User: The target is a type II toxin-antitoxin system antitoxin of the prevent-host-death family, from Alphaproteobacteria, or possibly one domain of it. The binder is an antibody Fv.

Target: MASETVYILQTYVQGRGKGLKAEPQVGCKDAEEARRKAERLAPLRLGVVAFSVSADTEMGDYDEQPTIIFKSGRLPPPFSDED

Starting Fv: VH: QVQLVQSGAEVKKPGASVKVSCKAFGYPFEDYTTHWVRQAPGQGLEWVGWIDALLGNINYAQKFQGRVTMTRDTSISTAYMELSRLRSDDTAVYYCARGILDKDNGGGFDYWGQGTMVTVSS VL: DIQMTQSPSSVSASVGDRVTIACRASQSIESKLNWYQQRPGKAPQLLIYAASSLQSGVPSRFSGSGSGTDFTLTINSLQPEDFATYYCQQDYDTEYTFGGGTKLEIK

In silico complex, binder last:
């Protein structure tokens, strides 16, 4: 019975009009890989976010809120800040 | 210095496939996108799509969905475009070009390969 | 997708002339508009990006202006090497599109 943590890189490009379009999420092995890739892609995307999600899969309890590792640029909720 | 070098000319029959390569020199290939643009004889430029070197994400023009596949090999800094089920109206020069995707500073396609002529005839 | 309409499709001019080329988008693309020059038998070369920004190494006689839907490329004091075809291209949408081109010929 263990918590499972997944590390995810999410990137955003221009969608229709002024909108954002999410690209396919990228799974990473750890926070450092997620951060490194996000930092590398930050100048090449409208927005990037590296985050983790943890869940206790045996209890059925899930941590639905992401823990932000790195973020930059234009992001939609829940990753946006009050720019 | 930045350079994109493409594979040589191809002559194909209708129904065949062609794969064009684009080798990058003088820049960190993984930090850029590679775009493909074609030009039929005497015609204008037509965007085919892009591939992101680091993640391998792709975006194709709707016209080419289902017939084009873009790939890359980061170990040799090379992008590829494969077009299948060729028709005579696919006869064109195919260019690769370097780009930056959705950046505040913009940039356009600042470096282009020399072009690869693909001729489709029976 | 966003249609890009160039006018004129061709123009004849003399060395030393001032030439303007228009590009119109079917919807607002803000300033996400690039201009390319293509000499016969050669790959295109970037002249202007973001509507008005001059690419490094491009002569200052080239300039771009406009925003929204209407854009202009201007060549002041035309030189022999400027006789080429010029293309606009939008990078606002997910599917990029080019204008049909404007061929600049010697009079």
């Amino acid at each position: 019975m263990a918590s499972e943590t997944v590390y995810i890189l999410q990137t955003y490009v221009q969608g229709r009009g002024k909108g954002l379009k999410a690209e396919p999420q990228v799974g990473c092995k750890d926070a450092e890989e997620a951060r490194r890739k996000a930092e590398r892609l930050a100048p090449l995307r409208l927005g990037v976010v590296a985050f983790s999600v943890s869940a206790d899969t045996e209890m059925g309890d899930y941590d639905e809120q992401p823990t932000i590792i790195f973020k930059s640029g234009r992001l939609p909720p829940p990753f946006s800040d009050e720019d | 210095q930045v350079q994109l070098v493409q594979s040589g000319a191809e002559v194909k029959k209708p129904g065949a496939s062609v794969k064009v390569s684009c080798k990058a020199f003088g820049y960190p290939f993984e930090d850029y996108t590679t775009h493909w643009v074609r030009q039929a004889p005497g015609q204008g430029l037509e965007w085919v799509g892009w591939i992101d070197a680091l993640l391998g994400n792709i975006n194709y023009a709707q016209k080419f969905q289902g017939r084009v596949t873009m790939t890359r090999d980061t170990s040799i800094s090379t992008a590829y475009m494969e077009l299948s089920r060729l028709r005579s109206d696919d006869t064109a020069v195919y260019y690769c070009a370097r780009g930056i995707l959705d950046k505040d500073n913009g940039g356009g396609f600042d470096y282009w390969g020399q072009g690869t002529m693909v001729t489709v005839s029976s | 997708d966003i249609q890009m309409t160039q006018s004129p499709s061709s123009v004849s001019a003399s060395v030393g002339d001032r030439v303007t080329i228009a590009c119109r988008a079917s919807q607002s693309i803000e300033s996400k508009l690039n201009w390319y020059q293509q000499r016969p038998g050669k790959a295109p070369q970037l002249l202007i990006y973001a509507a008005s920004s001059l690419q490094s190494g491009v002569p200052s006689r080239f300039s771009g202006s406009g925003s929204g839907t209407d854009f202009t490329l201007t060549i002041n004091s035309l030189q022999p090497e400027d006789f080429a075809t010029y293309y606009c291209q939008q990078d606002y949408d997910t599917e990029y599109t080019f204008g049909g081109g404007t061929k600049l010929e010697i009079k």

Where do they meet?

Model: The target site includes a helix bearing R40, L41, P43 and L44, followed by R45 and L46. It also takes in a strand and loop from V13 to K18, along with K21, E23 and R74. All structures here are predictions, and effects on binding are computed from them rather than measured. Binder residues are marked heavy or light, and the rest are the target's. Numbering is sequential along each chain.

User: Heavy D52, in CDR-H2, forms a salt bridge with R45. What does heavy D52Y do?

Model: Predicted binding is reduced, so the starting Fv remains the parent, the design each edit builds on. The candidate has no reliable placement, but trading an acid for a bulky neutral ring probably costs the charge pairing.

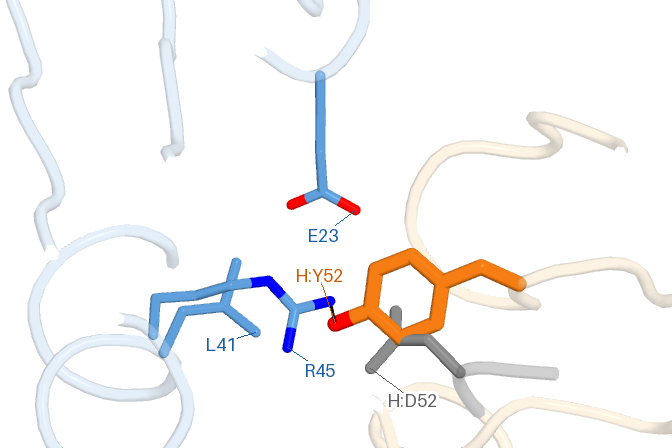
Heavy D52Y near E23, L41 and R45, with the old side chain gray, the new one orange and target residues blue. Only one of the repeated predictions is pictured each time, with dashes for its possible hydrogen bonds; some don't hold up in repeat predictions, and the text doesn't count them.

User: Heavy D31, in CDR-H1, makes a salt bridge with R40. What about heavy D31A?

Model: This candidate is less likely to bind, by the model. Its pose is uncertain, though alanine's methyl group has no charge to offer the arginine.

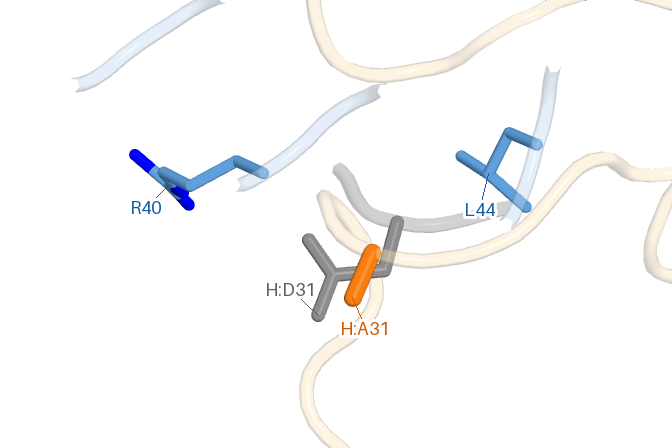
Heavy D31A beside target R40 and L44.

User: And heavy D31Q, facing the same arginine?

Model: It is also predicted to be deleterious, again without a trustworthy pose. Glutamine is polar but neutral, so both replacements suggest that the negative charge matters.

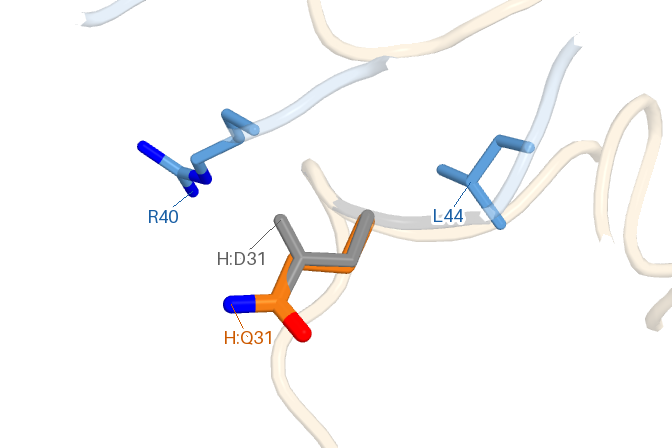
Heavy D31Q laid onto the parent's pose, with target R40 and L44.

User: Light T94, in CDR-L3, rests against G15. How does light T94E fare?

Model: Predicted binding is greatly improved, and this candidate becomes the parent. The glutamate forms salt bridges with R16 and K21, lies against G15 and R16, and shares a backbone hydrogen bond with G15. Light D93 also gains a hydrogen bond to the G17 backbone. A longer, acidic side chain apparently reaches basic residues that threonine leaves unused.

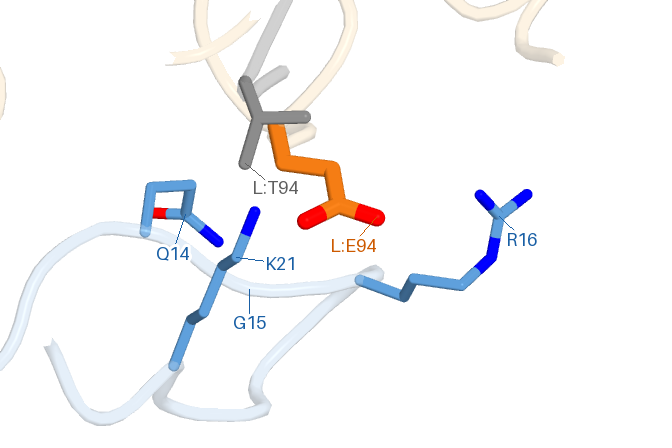
Light T94E among target Q14, G15, R16 and K21.

User: Heavy D102, in CDR-H3, only grazes P43 through L46. What happens with heavy D102M?

Model: The edit is predicted to be deleterious and is dropped. Methionine settles against P43 and R45, while light D93 loses its bond to G17. The extra nonpolar contact seems not to make up for changes elsewhere.

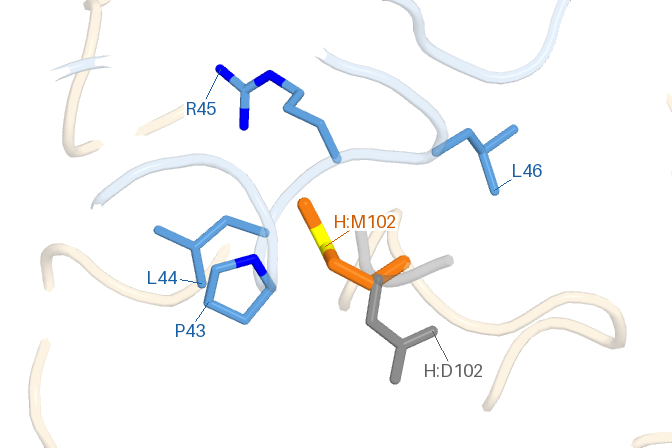
Heavy D102M alongside target P43, L44, R45 and L46.

User: Light E94 contacts G15 and pairs with R16 and K21. What about light E94V?

Model: The candidate is far less likely to bind, by the model, so the parent stays. No dependable pose emerges. Valine is short and branched like threonine, and presumably cannot supply the polar contacts available here.

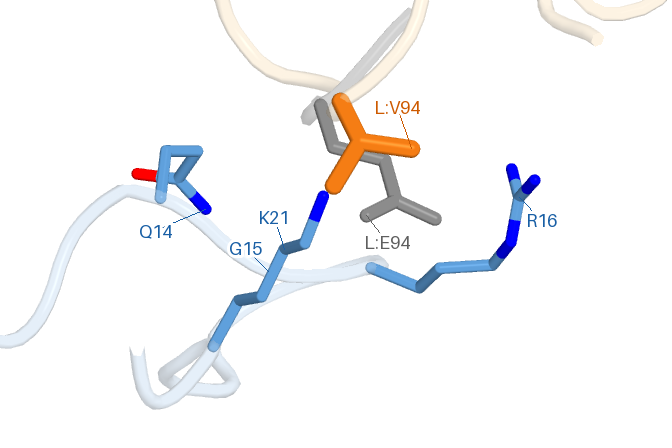
Light E94V with target Q14, G15, R16 and K21.

User: Heavy K103 lies against L46. What does heavy K103S do?

Model: Predicted binding is sharply reduced, and lysine is kept. The placement is unreliable, but lysine's long hydrocarbon stem may give the leucine a surface that little serine cannot.

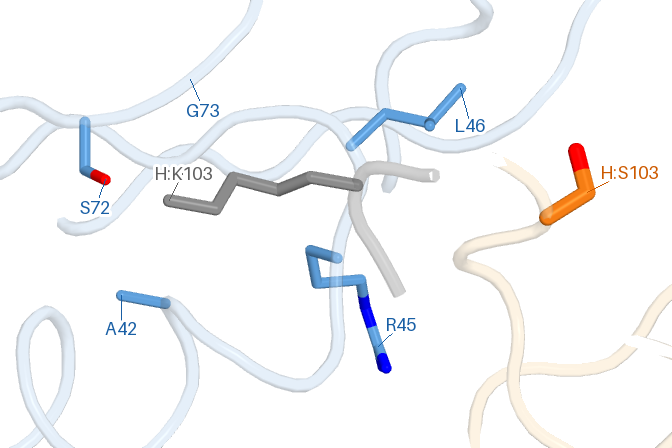
Heavy K103S laid onto the parent's pose, near target R45, L46 and S72.

User: Heavy E30, in CDR-H1, only brushes R40 and L44 in this parent. What about heavy E30G?

Model: Predicted binding is reduced, so the edit is set aside. Glycine brushes the same residues, leaving the result unexplained by contacts. Lost attraction to R40 or a more flexible loop could contribute.

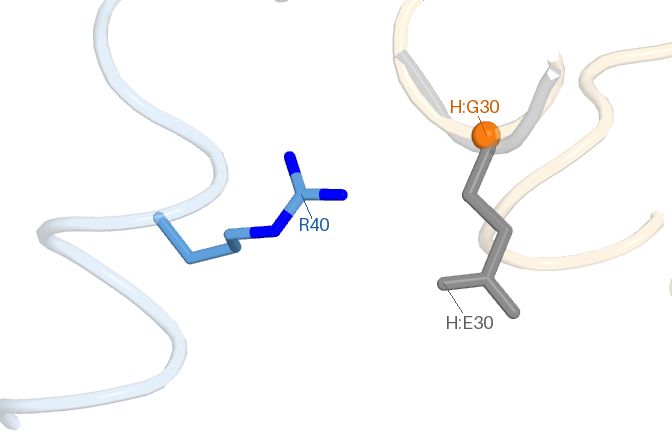
Heavy E30G next to target R40.

User: Back to heavy D102 and its faint contact with P43 through L46. How does heavy D102N fare?

Model: It is predicted to be beneficial and joins light T94E in the new parent. Asparagine hydrogen-bonds to the backbone of P43 and R45 and fits against L44 and R45. Heavy N105 also gains a bond to the P43 backbone. The likely reason is that an amide can donate hydrogen bonds to backbone carbonyls, which neither charged aspartate nor methionine can do with its side chain.

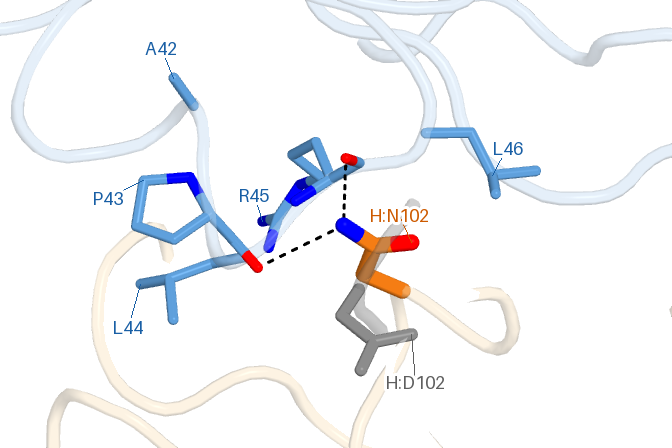
Heavy D102N beside the target stretch from A42 to L46.

User: Heavy N57 hydrogen-bonds to E23, while light Y92 bonds to Q14 through its own backbone and covers G17. What about heavy N57D with light Y92R?

Model: Together they greatly reduce predicted binding, and neither is kept. The pose is uncertain. Aspartate may repel E23, and arginine may be unwelcome near R16 and K18, but the two effects cannot be separated.

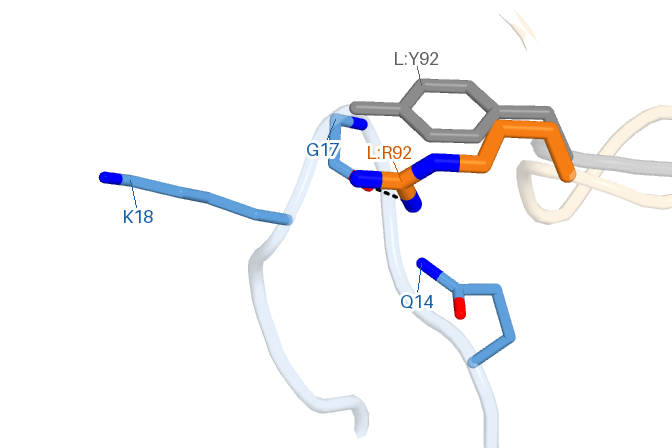
Light Y92R near target Q14, G17 and K18.

User: Heavy L101 sits against V13. What does heavy L101N do?

Model: It is predicted to be strongly deleterious, so leucine stays. Asparagine leaves V13 and only skims P43 and L44. Heavy E30 gains a salt bridge with R40, but hydrogen bonds vanish from heavy N102 to R45, heavy N105 to P43 and light D93 to G17. The leucine probably acts as a hydrophobic anchor that positions the surrounding loops.

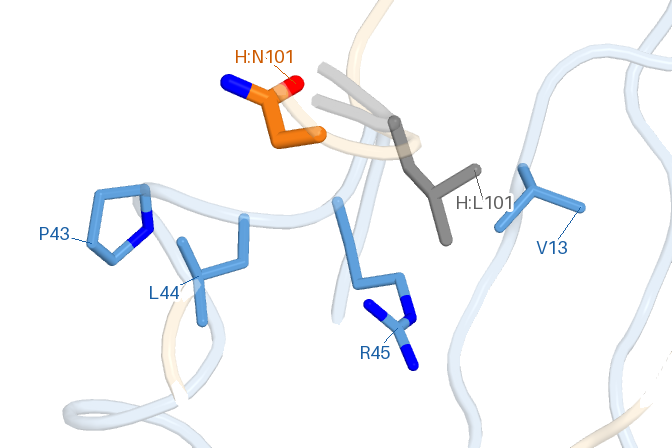
Heavy L101N with target V13, P43, L44 and R45.

User: Heavy D104 forms a salt bridge with R74, and heavy N105 bonds to the P43 backbone. What about heavy D104E with heavy N105S?

Model: Predicted binding is essentially unchanged, and the parent stands. Both interactions fade to glancing contacts. They may contribute little, although the edits are only seen together.

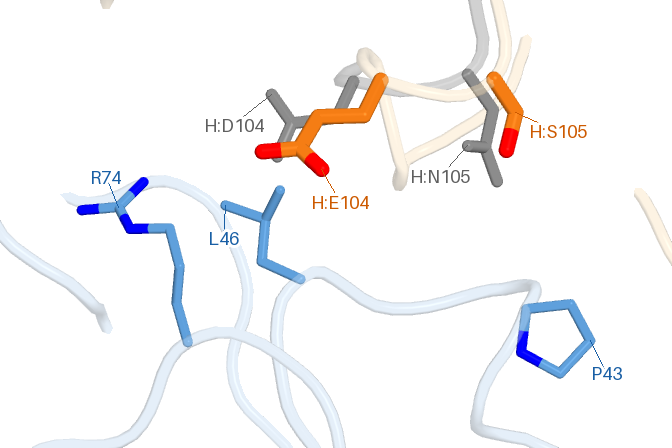
Heavy D104E and heavy N105S near target P43, L46 and R74.

User: Light K32, in CDR-L1, has no consistent target contact, and light E94 pairs with R16 and K21. How do light K32F and light E94Q fare together?

Model: This candidate is more likely to bind, by the model, and becomes the parent. Phenylalanine lies against Q14, G17 and K18, while glutamine gives up the salt bridges and hydrogen-bonds to the Q14 backbone. The backbone of light D91 now bonds to Q14, heavy E30 pairs with R40, and heavy D31 meets L44. Bonds from heavy N102 to R45, heavy N105 to P43 and light D93 to G17 are lost. Replacing a positive charge near K18 with a ring plausibly helps, but neither edit can take the credit alone.

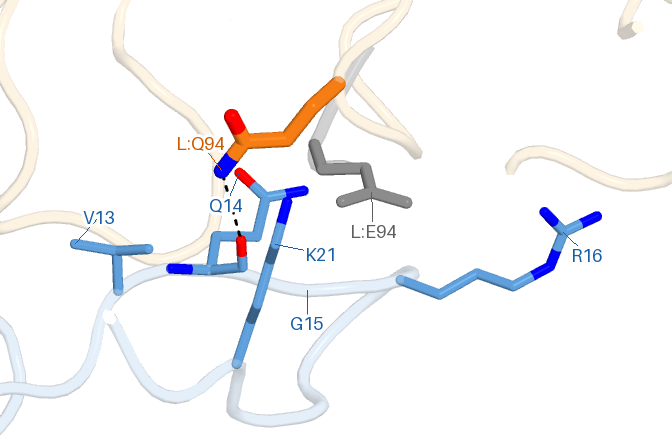
Light E94Q among target V13, Q14, G15, R16 and K21.

User: Light Q27 just reaches R16. What about light Q27D?

Model: The edit is predicted to be neutral and is not adopted. Aspartate makes no lasting contact, so it probably sits too far from R16 to pair with it.

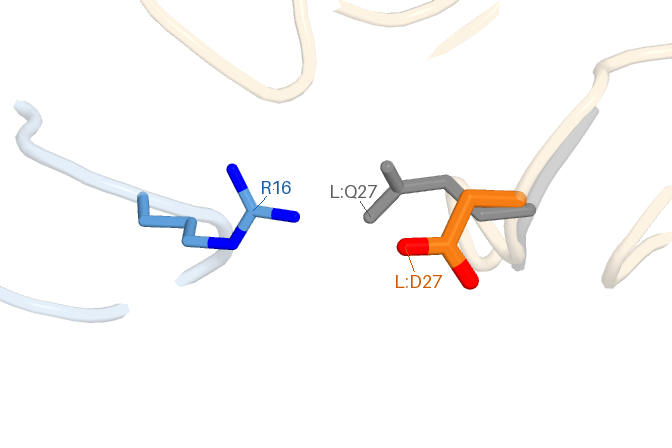
Light Q27D and target R16.

User: Heavy K103 now only grazes Q14 and L46. What does heavy K103R do?

Model: Predicted binding stays about the same, and lysine remains. Arginine makes the same faint contacts. Set beside serine, this suggests that length, positive charge or both matter here.

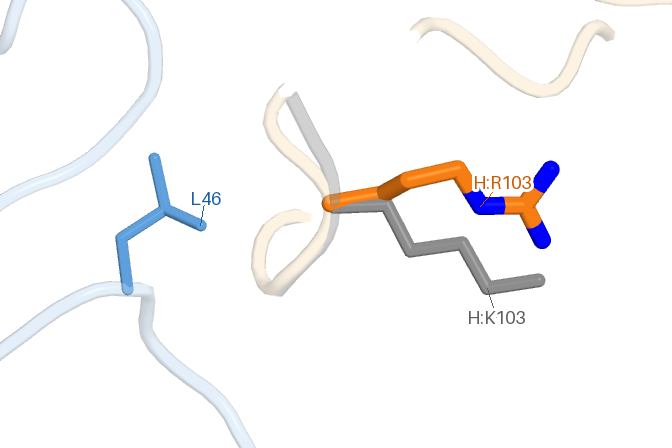
Heavy K103R beside target L46.

User: Heavy D52 still pairs with R45. What about heavy D52E?

Model: The candidate is about as likely to bind as the parent, by the model, and does not replace it. Glutamate keeps the salt bridge and also leans on R45. Given the tyrosine result, charge seems more important than exact reach.

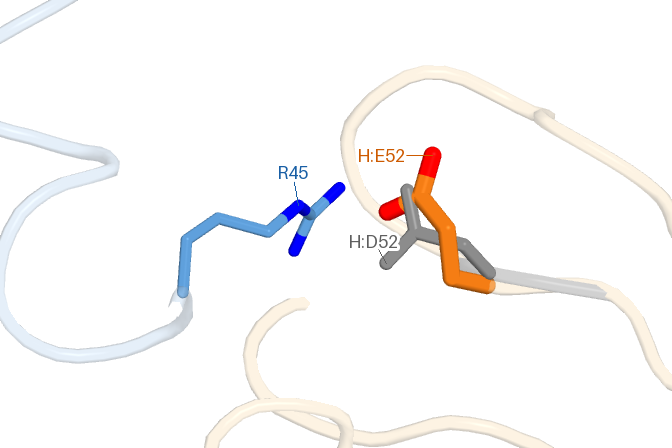
Heavy D52E facing target R45.

User: Heavy L55 rests on L41. How does heavy L55Y fare?

Model: Predicted binding is greatly reduced, and leucine is retained. Tyrosine still rests on L41, so the contacts do not explain the drop. Its larger, rigid ring may fit the space poorly.

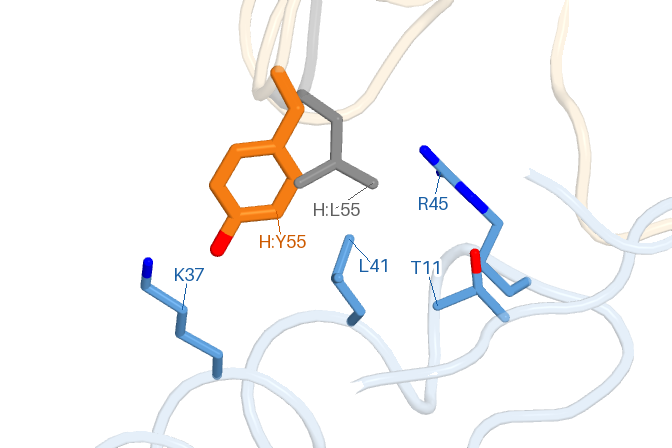
Heavy L55Y among target T11, K37, L41 and R45.

User: Heavy L54 lies against R40 and L41. What about heavy L54E?

Model: It is predicted to be neutral, leaving the parent in place. Glutamate keeps that packing and adds a salt bridge with R40, while heavy E30 loses its own. The arginine appears simply to exchange partners.

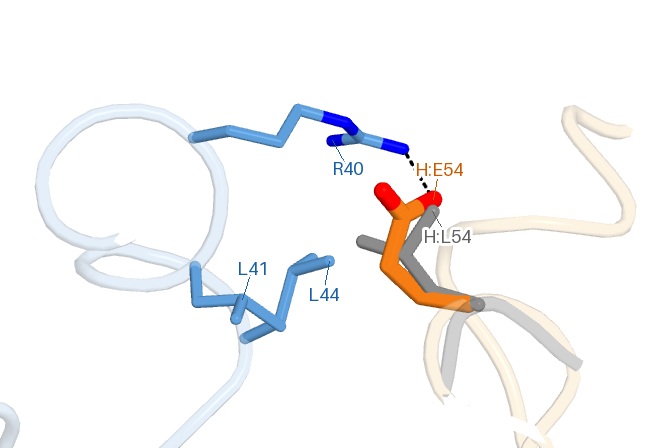
Heavy L54E near target R40, L41 and L44.

User: Which design ranks highest overall?

Model: It carries heavy D102N, light K32F and light T94Q relative to the start, and its predicted binding is greatly improved, with a confidently modelled interface.

Its sequence: VH: QVQLVQSGAEVKKPGASVKVSCKAFGYPFEDYTTHWVRQAPGQGLEWVGWIDALLGNINYAQKFQGRVTMTRDTSISTAYMELSRLRSDDTAVYYCARGILNKDNGGGFDYWGQGTMVTVSS VL: DIQMTQSPSSVSASVGDRVTIACRASQSIESFLNWYQQRPGKAPQLLIYAASSLQSGVPSRFSGSGSGTDFTLTINSLQPEDFATYYCQQDYDQEYTFGGGTKLEIK

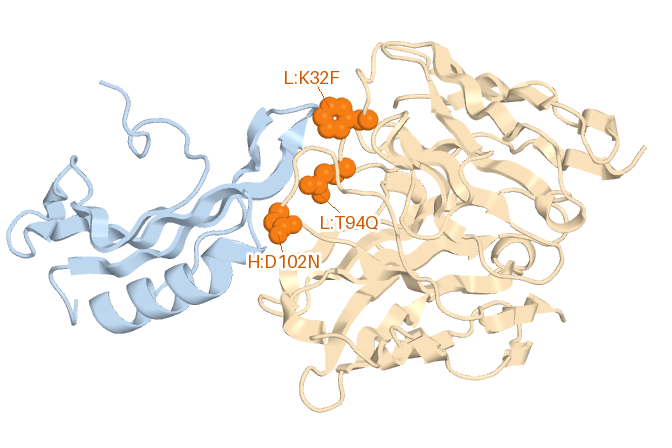
The whole final complex, with the target pale blue, the binder pale orange and side chains that differ from the start as orange spheres.

User: What does this target want from a binder?

Model: The predictions favor acids facing its arginines: heavy E30 and D31 at R40, and aspartate or glutamate at heavy 52 for R45. They favor leucines at heavy 55 and 101, against L41 and V13, a hydrogen-bond donor at heavy 102 for the backbone around P43, and a long basic residue at heavy 103. Along Q14 to K18, they favor a long polar side chain at light 94, either glutamate or, better, glutamine combined with phenylalanine at light 32.

Heavy 54, 104 and 105 and light 27 appear to tolerate the edits tried. The predictions argue against removing the acids at heavy 30, 31 and 52, and against tyrosine at heavy 55, asparagine at heavy 101, methionine at heavy 102, serine at heavy 103, valine at light 94, or heavy N57D combined with light Y92R.